Researcher: A phenylalanine sits beside a run of acidic residues on a helical face of our target, a bacterial HEPN domain-containing protein. The binder is a nanobody.

Target sequence: MNRHERLKISQDYVNEAKELISFGVETHYIMNALYYSMFNAVLAVLDIDDFSGYTHDKIFEVFDEKLVKKKKFPEELFDSLKFARTFRHKCDDDSSCELVPEPTLDEVQSLYPKVIDFLSVSVQLSQ

Starting nanobody: QVQLVESGGGLVQPGGSLRLSCAASRSISSPTSMGWYRQAPGKERESVASHFRDGIIGYADSVKGRFTISRDNAKNTVYLQMNSLKPEDTAVYYCTTGGRYDPDASWGQGTQVTVSS

Here is the predicted structure of the unmutated complex.
């Protein structure tokens, strides 16, 4: 999956998040869409075709070292990605999952404009 | 661009039922929502129901428990089963891919639903 396809998927996820908010669905679905918007934007900036050999945390470590610490990507937007990450279930292969708190409506609504900015910066960096 | 064709609208008494269908002109291969919006005369278009990726379904509060959205991927078709219809459900019903907030959304031409005694 190339960089352009990643950015399109990122945009599709943030559009979905807006629609999910308008329907008042459970907030963890909204947070999941916001997270995957930013995750695909990270893959686009890093120009990663196949990430199957890496954890999400490893990918974010590379992004931090190459972009955030180099002042090429705003730290406050990267903090938004890390915040969304904390609402992700961590599951072992045997379907044992850690319980995570449900995000509040205020948390997802406050995050939405930051994800729009995240994608905007990611598009600029992927040109 | 995908073309969307709605059918199944009509005139029905309060308490009656209708089933709307929306056929896409080609396979919806992207992970895009498919759903239904409606517009009554003089009002803004409002959300009714949407079928999102991963099987997530949203309903407007005004239709919860009365309407059911479903899809048939083999036919590229989404359905809206409307039960216990009320006069306030009277509107033109539009099918969409991507919904209100997607600037690339496709919209059908609409099908009229009228609920009247």
């Amino acid at each position: 999956m190339n960089r352009h396809e990643r950015l399109k998927i990122s945009q599709d996820y943030v559009n979905e998040a807006k629609e999910l908010i308008s329907f008042g669905v459970e907030t963890h679905y909204i947070m999941n869409a916001l997270y995957y918007s930013m995750f695909n934007a990270v893959l686009a900036v890093l120009d990663i075709d196949d990430f199957s050999g890496y954890t999400h945390d490893k990918i974010f470590e590379v992004f931090d070292e190459k972009l955030v610490k180099k002042k090429k990507f705003p730290e406050e937007l990267f903090d938004s990605l890390k915040f969304a990450r904390t609402f992700r279930h961590k599951c072992d292969d045997d379907s044992s999952c850690e319980l995570v708190p449900e995000p509040t409506l205020d948390e997802v609504q406050s995050l939405y404009p930051k994800v729009i900015d995240f994608l905007s910066v990611s598009v600029q960096l992927s040109q | 661009q995908v073309q969307l064709v709605e059918s199944g609208g009509g005139l029905v008494q309060p308490g009656g039922s209708l089933r709307l269908s929306c056929a896409a002109s080609r396979s919806i291969s992207s992970p895009t929502s498919m759903g239904w919006y409606r517009q009554a005369p003089g009002k803004e278009r409002e959300s009714v129901a949407s079928h999102f990726r991963d099987g997530i379904i949203g309903y407007a509060d005004s239709v919860k428990g009365r309407f059911t959205i479903s899809r048939d991927n083999a036919k590229n078709t989404v359905y809206l089963q409307m039960n216990s219809l009320k006069p306030e459900d009277t509107a033109v019903y539009y099918c969409t891919t991507g919904g209100r907030y997607d600037p690339d959304a496709s919209w059908g031409q609409g099908t009229q639903v009228t609920v009247s005694s």

How do they meet?

Modeller: Every structure and binding effect here is predicted by computation, not measured. With each chain numbered sequentially, the target's Phe23 lies against the binder's Ser47, Ser50 and Phe52. The binder's framework Tyr37 hydrogen-bonds to target Glu19, while CDR2 and CDR3 reach the surrounding surface.

Researcher: The first trial puts arginine in place of the binder's Phe52, tyrosine in place of Ile56 and leucine in place of Asp102. What did the originals touch?

Modeller: In CDR2, Phe52 rests on the target's Glu16, Glu19, Leu20 and Phe23, and Ile56 on its Tyr29. In CDR3, Asp102 lies near the like-charged target Asp12. The variant ranks far lower than the start and has no reliable pose. Burying a charge where the ring was may be costly, but three replacements share the blame.

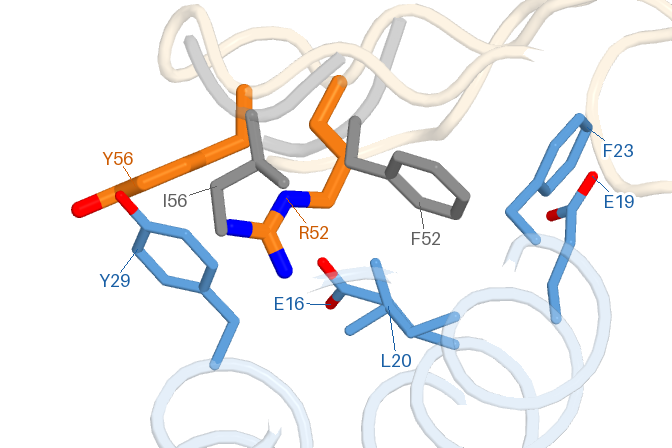
Arginine at 52 and tyrosine at 56, overlaid on the earlier pose near target Leu20, Phe23 and Tyr29, with old side chains gray, new ones orange and target residues blue. These views use one predicted model apiece and draw its polar contacts as dashes; the text follows the consensus of the predictions, so the two can differ.

Researcher: What about serine in place of Gly58?

Modeller: This CDR2 glycine only grazes the target's Phe23 and Val25. Serine scores far below the start, and the binder finds no dependable placement. A hydroxyl may be poorly suited to those nonpolar neighbours.

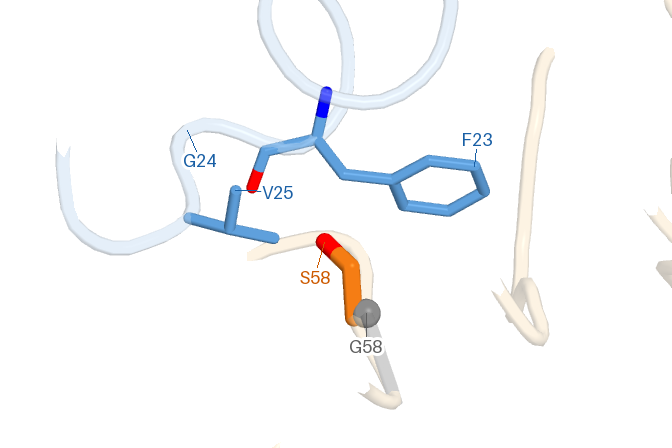
Serine at 58, overlaid on the earlier pose beside target Phe23 and Val25.

Researcher: And glycine in place of Ser50?

Modeller: Ser50, in CDR2, leans on target Phe23. The ranking is essentially unchanged, so the start remains the running best. Glycine hardly reaches the ring, which suggests that this small contact contributes little here.

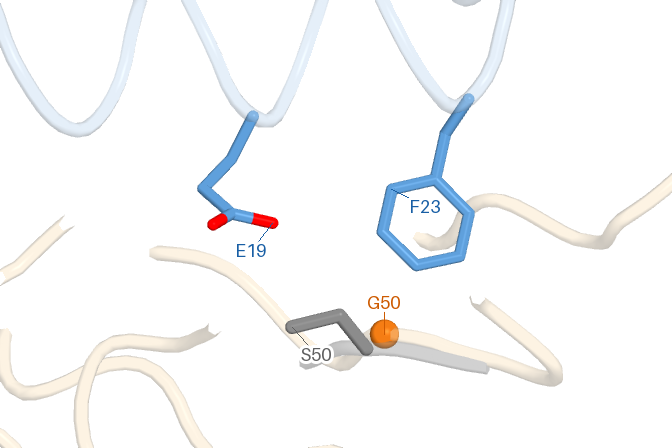
Glycine at 50 with target Glu19 and Phe23.

Researcher: Take leucine in place of Phe52 with tyrosine in place of Gly58.

Modeller: Both originals border target Phe23, the phenylalanine closely and the glycine faintly. The pair is predicted to destabilize the complex severely, leaving the pose uncertain. Leucine may cover less surface than the ring, or tyrosine may crowd its neighbours.

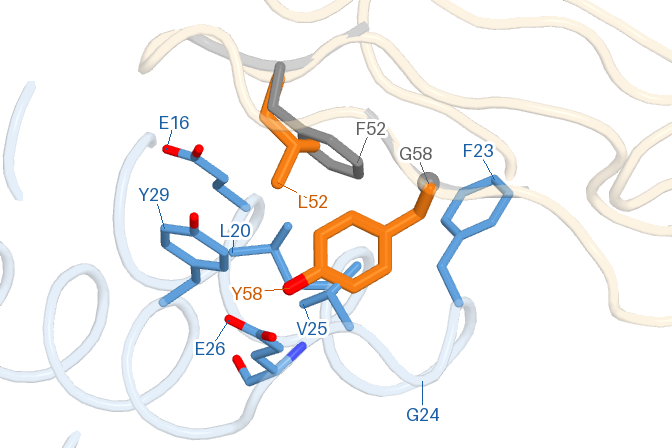
Leucine at 52 and tyrosine at 58, overlaid on the earlier pose near target Leu20, Phe23 and Val25.

Researcher: How does tyrosine in place of Ile56 fare alone?

Modeller: Ile56 sits against target Tyr29. This trial ranks far lower, with no trustworthy pose, so this replacement could have been enough to sink the first trial. The larger ring may be hard to accommodate in the starting design.

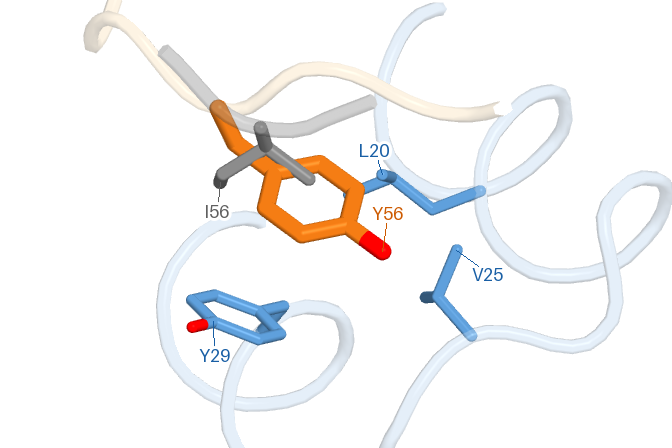
Tyrosine at 56 with target Leu20, Val25 and Tyr29.

Researcher: Next come methionine in place of both Arg53 and Ile56, and lysine in place of Gly99.

Modeller: Arg53, in CDR2, lies on target Tyr13 and forms a salt bridge with Glu16. Ile56 meets Tyr29, and Gly99 in CDR3 skims Glu19. The combination scores far below the start and yields no credible pose. Methionine cannot pair with a carboxylate, a plausible cost, though that replacement is not isolated.

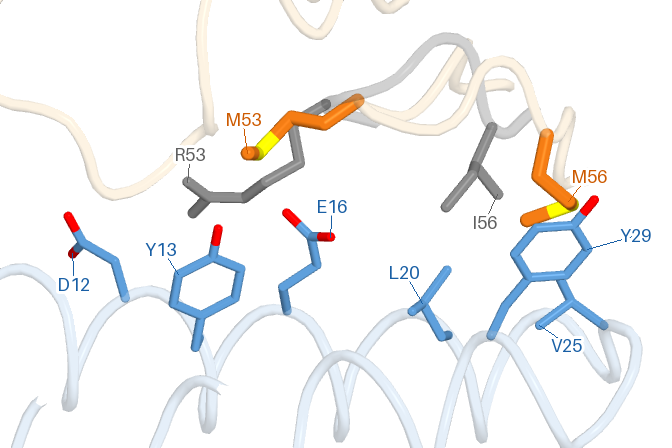
Methionines at 53 and 56 near target Tyr13, Glu16 and Tyr29.

Researcher: What of phenylalanine in place of Ile56 and histidine in place of Tyr101?

Modeller: Ile56 contacts target Tyr29, while Tyr101 in CDR3 lies across target Lys18 and Glu19. The prediction is a strongly destabilized complex with no settled arrangement. Either the extra bulk at 56 or the smaller, more polar ring at 101 could be responsible.

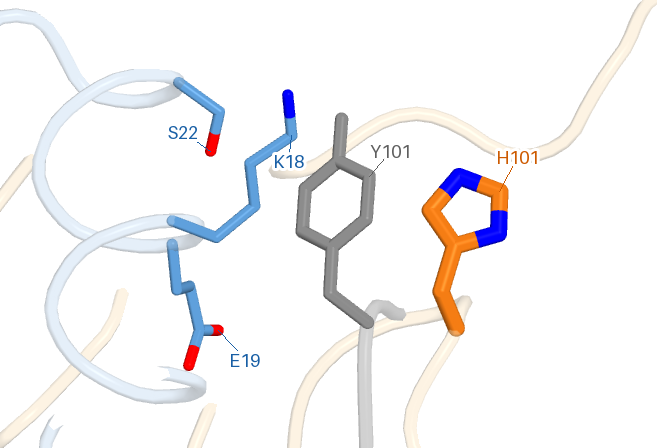
Histidine at 101, overlaid on the earlier pose near target Lys18, Glu19 and Ser22.

Researcher: Consider proline in place of Thr32 and alanine in place of Gly58.

Modeller: Thr32, in CDR1, has no lasting target contact, and Gly58 just brushes Phe23 and Val25. This variant ranks higher and becomes the running best, carrying both replacements forward. Ala58 now packs against Phe23, while Pro32 stays clear of the target. The binder's Arg53 moves its salt bridge from Glu16 to Asp12, and its Asp54 ends up near the like-charged Glu16. A methyl group probably suits the aromatic ring, and proline may stiffen the loop, but their shares cannot be separated.

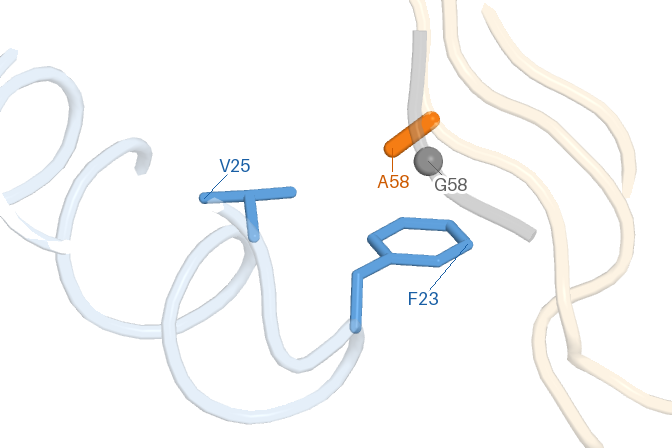
Alanine at 58 with target Phe23 and Val25.

Researcher: On that design, what about arginine in place of Phe52, phenylalanine in place of Tyr101 and glycine in place of Asp102?

Modeller: Phe52 covers the target patch around Leu20 and Phe23, Tyr101 rests on Lys18 and Glu19, and Asp102 is near Asp12. The result scores far below the running best, without a convincing pose. Every variant lacking Phe52 has fared this way, although each carried other replacements.

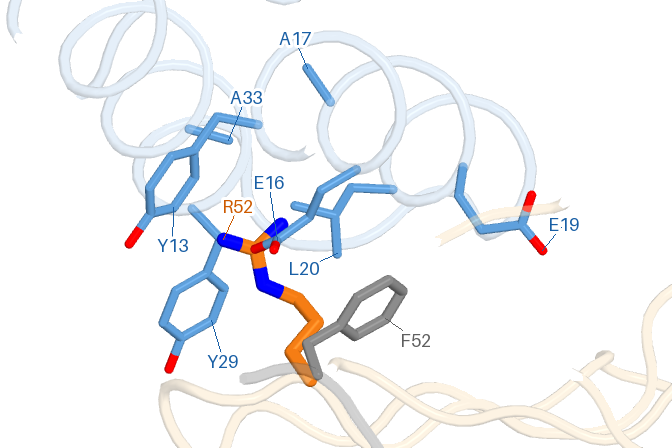
Arginine at 52, overlaid on the earlier pose among target Glu16, Glu19, Leu20 and Tyr29.

Researcher: And aspartate in place of Gly55 with asparagine in place of Asp102?

Modeller: Gly55, in CDR2, makes no steady contact, and Asp102 faces the negative charge of target Asp12. The variant scores level with the running best and is not kept. Asp55 stays off the target, while Asn102 settles against Asn15. The binder's Arg53 regains packing on Glu16, and its Asp54 is no longer near that charge. These look helpful, so the contacts do not explain the tie.

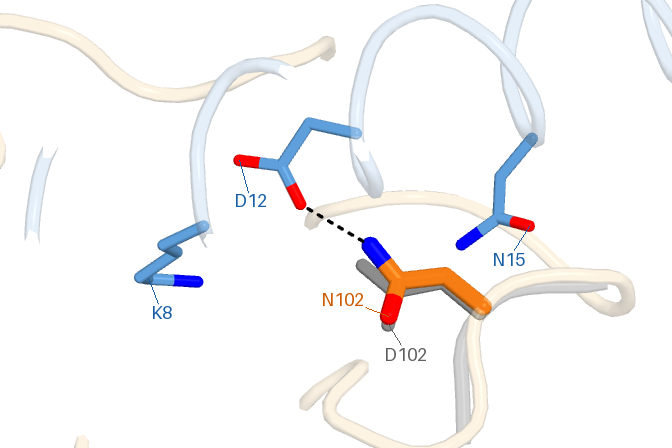
Asparagine at 102 with target Lys8, Asp12 and Asn15.

Researcher: Now tyrosine in place of Ala58, histidine in place of Tyr59 and leucine in place of Asp104.

Modeller: Ala58 presses on target Phe23, which the neighbouring Tyr59 only grazes, and Asp104 in CDR3 brushes target Lys8. This trial ranks lower. Tyr58 still reaches Phe23, but His59 and Leu104 have no stable contacts. The binder's Ser50 loses Phe23, while its Arg100 gains a backbone hydrogen bond to Glu19. The big ring may disturb the fit around Phe23, though it is not tested alone.

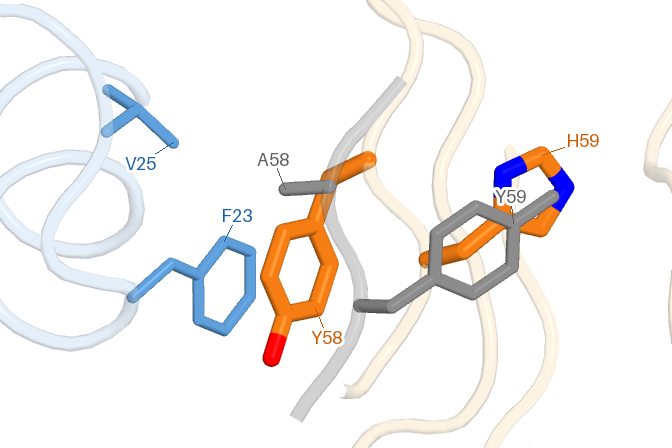
Tyrosine at 58 and histidine at 59 near target Phe23 and Val25.

Researcher: What does asparagine in place of Asp102 do by itself?

Modeller: It replaces the charge next to target Asp12, and the ranking hardly moves, so the running best stands. Asn102 lightly touches Lys8, Asp12 and Asn15, and the binder's Asp54 gains a hydrogen bond to target Asn32. The repulsion was presumably a minor cost.

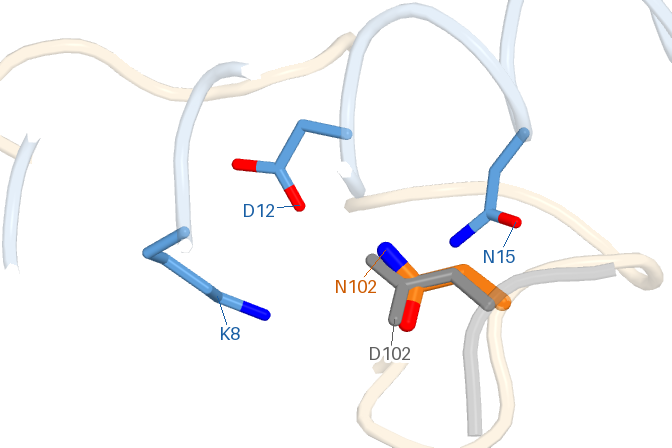
Asparagine at 102 beside target Lys8, Asp12 and Asn15.

Researcher: Suppose we have tyrosine in place of Ile56, phenylalanine in place of Arg100 and threonine in place of Asp102.

Modeller: Ile56 lies on target Tyr29, Arg100 in CDR3 skims Glu19 and Ser22, and Asp102 neighbours Asp12. Together the replacements score below the running best. This time tyrosine at 56 does find a place, against Leu20, Val25 and Tyr29. Phe100 scarcely meets Glu19, Thr102 hydrogen-bonds to Asn15, and the binder's Arg53 recovers its bridge to Glu16. The added contacts do not account for the drop, but no variant with a ring at 56 has done well.

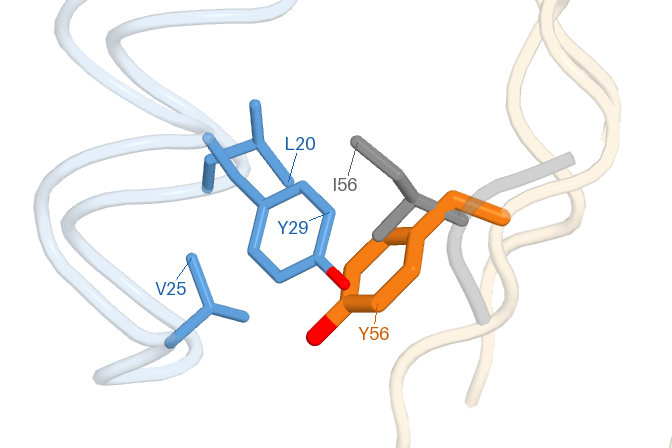
Tyrosine at 56 alongside target Leu20, Val25 and Tyr29.

Researcher: How about lysine in place of Tyr101?

Modeller: The tyrosine spans target Lys18 and Glu19. This single replacement is predicted to destabilize the complex greatly, and no firm pose remains. Lysine could in principle pair with Glu19, but it would also approach Lys18, and it lacks the broad ring that probably makes this contact work.

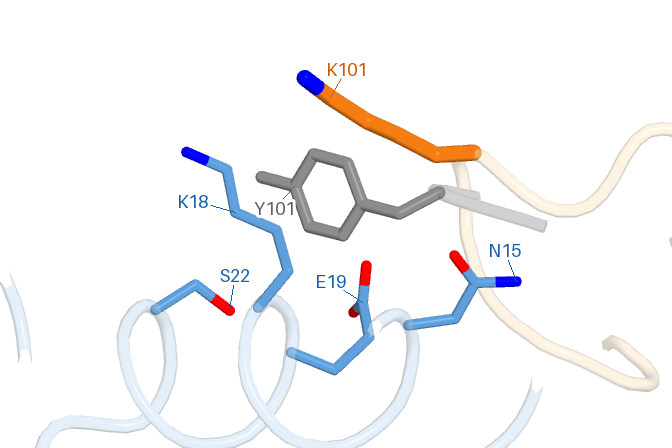
Lysine at 101 near target Asn15, Lys18, Glu19 and Ser22.

Researcher: What happens with valine in place of Ile56, isoleucine in place of Arg100 and asparagine in place of Asp102?

Modeller: The originals touch target Tyr29, brush Glu19 and Ser22, and sit near Asp12, respectively. This variant scores above the running best and takes over, with all three kept. Val56 holds on to Tyr29, Ile100 has no persistent contact, and Asn102 packs against Asn15. The binder's Arg53 now bridges to both Asp12 and Glu16. Since asparagine alone made no difference, the gain probably needs valine, isoleucine or the combination.

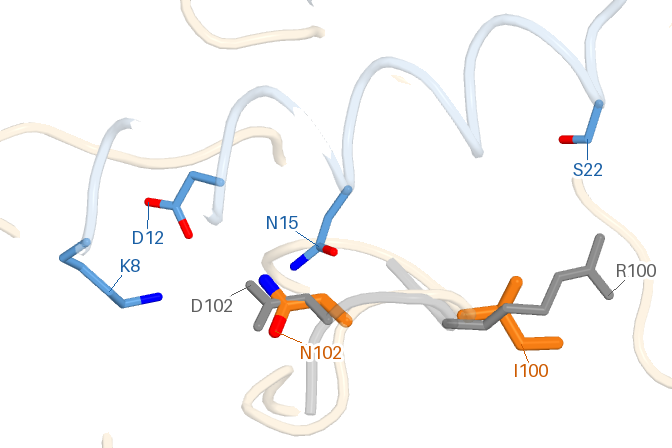
Asparagine at 102 and isoleucine at 100 with target Asp12, Asn15 and Ser22.

Researcher: Take isoleucine in place of Pro31, serine in place of Arg53 and leucine in place of Gly98.

Modeller: Pro31, in CDR1, stays off the target, and Gly98 in CDR3 only grazes Glu19. Arg53 holds both salt bridges and rests on Tyr13. The trial ranks far lower, and its pose is unresolved. Serine is too short and uncharged to stand in for arginine, though the other replacements might also distort their loops.

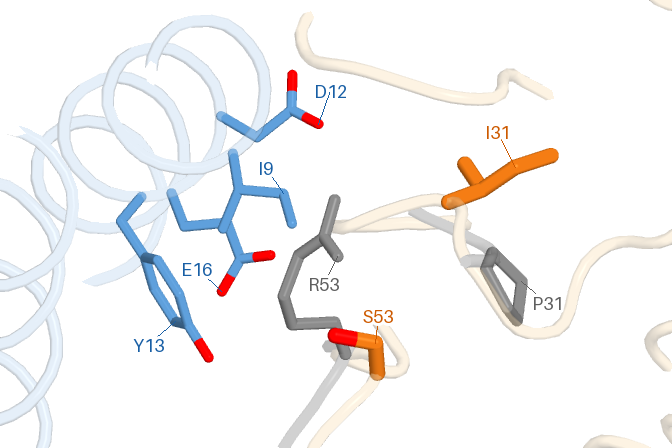
Serine at 53 and isoleucine at 31, overlaid on the earlier pose near target Asp12, Tyr13 and Glu16.

Researcher: And tyrosine in place of Ser33?

Modeller: This CDR1 serine makes only slight contact with target Glu16 and Glu19. Tyrosine is predicted to stabilize the complex substantially, and the variant becomes the running best. Tyr33 packs on both glutamates and hydrogen-bonds to Glu19, while the binder's Asp54 gains a hydrogen bond to target Asn32. The ring likely fills space that serine left empty, covering the glutamates' carbon chains while still offering a polar partner.

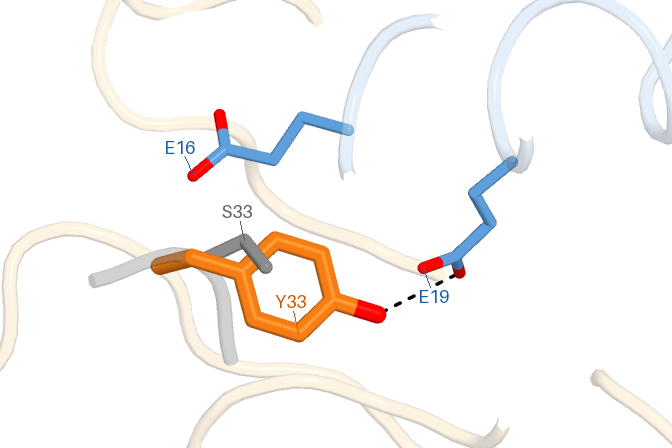
Tyrosine at 33 with target Glu16 and Glu19.

Researcher: What about serine in place of Tyr33, isoleucine in place of Val56 and glycine in place of Ala58?

Modeller: Those residues engage the two target glutamates, Tyr29 and Phe23, respectively. Restoring the starting residues scores far below the running best. Ser33 hydrogen-bonds to Glu19 but loses the packing, Ile56 still meets Tyr29, and Gly58 hardly reaches Phe23. The binder also loses hydrogen bonds from Ser50 to Glu19 and from Asp54 to Asn32, along with Arg53's packing on Asp12. This suggests that a hydrogen bond at 33 cannot substitute for the ring, although three positions change together.

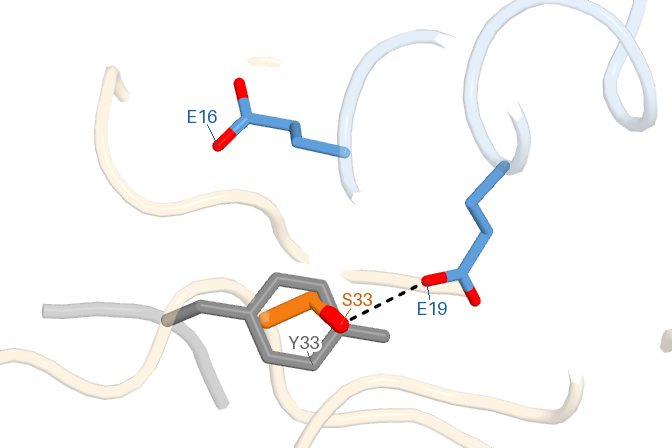
Serine at 33 with target Glu16 and Glu19.

Researcher: Which design is best overall?

Modeller: The one combining Pro32, Tyr33, Val56, Ala58, Ile100 and Asn102. It ranks far higher than the start, and its interface is predicted with confidence.

Final nanobody: QVQLVESGGGLVQPGGSLRLSCAASRSISSPPYMGWYRQAPGKERESVASHFRDGVIAYADSVKGRFTISRDNAKNTVYLQMNSLKPEDTAVYYCTTGGIYNPDASWGQGTQVTVSS

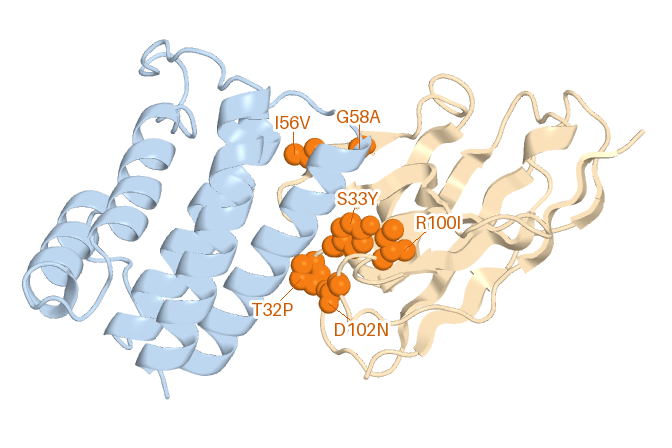
The whole final complex, with the target pale blue, the binder pale orange and side chains that differ from the start as orange spheres.

Researcher: So what does this target want from a binder?

Modeller: The predictions favor aromatic rings laid over its acidic helix. Binder Tyr33 covers Glu16 and Glu19, Phe52 spans those two plus Leu20 and Phe23, and Tyr101 lies on Lys18 and Glu19. The evidence is cleanest at 33 and 101, where single replacements isolate the effect. Hydroxyls on Tyr33, Tyr37 and Ser50 supply hydrogen bonds to target Glu19.

They also favor arginine at binder position 53 to pair with target Asp12 and Glu16, and compact nonpolar side chains at the edge, with valine at 56 against Tyr29 and alanine at 58 against Phe23. Neutralizing binder position 102 is tolerated but does little alone. The things to avoid are rings at 56, serine or tyrosine at 58, losing Arg53, and trading the rings at 52 or 101 for positive charges, however acidic the surface looks.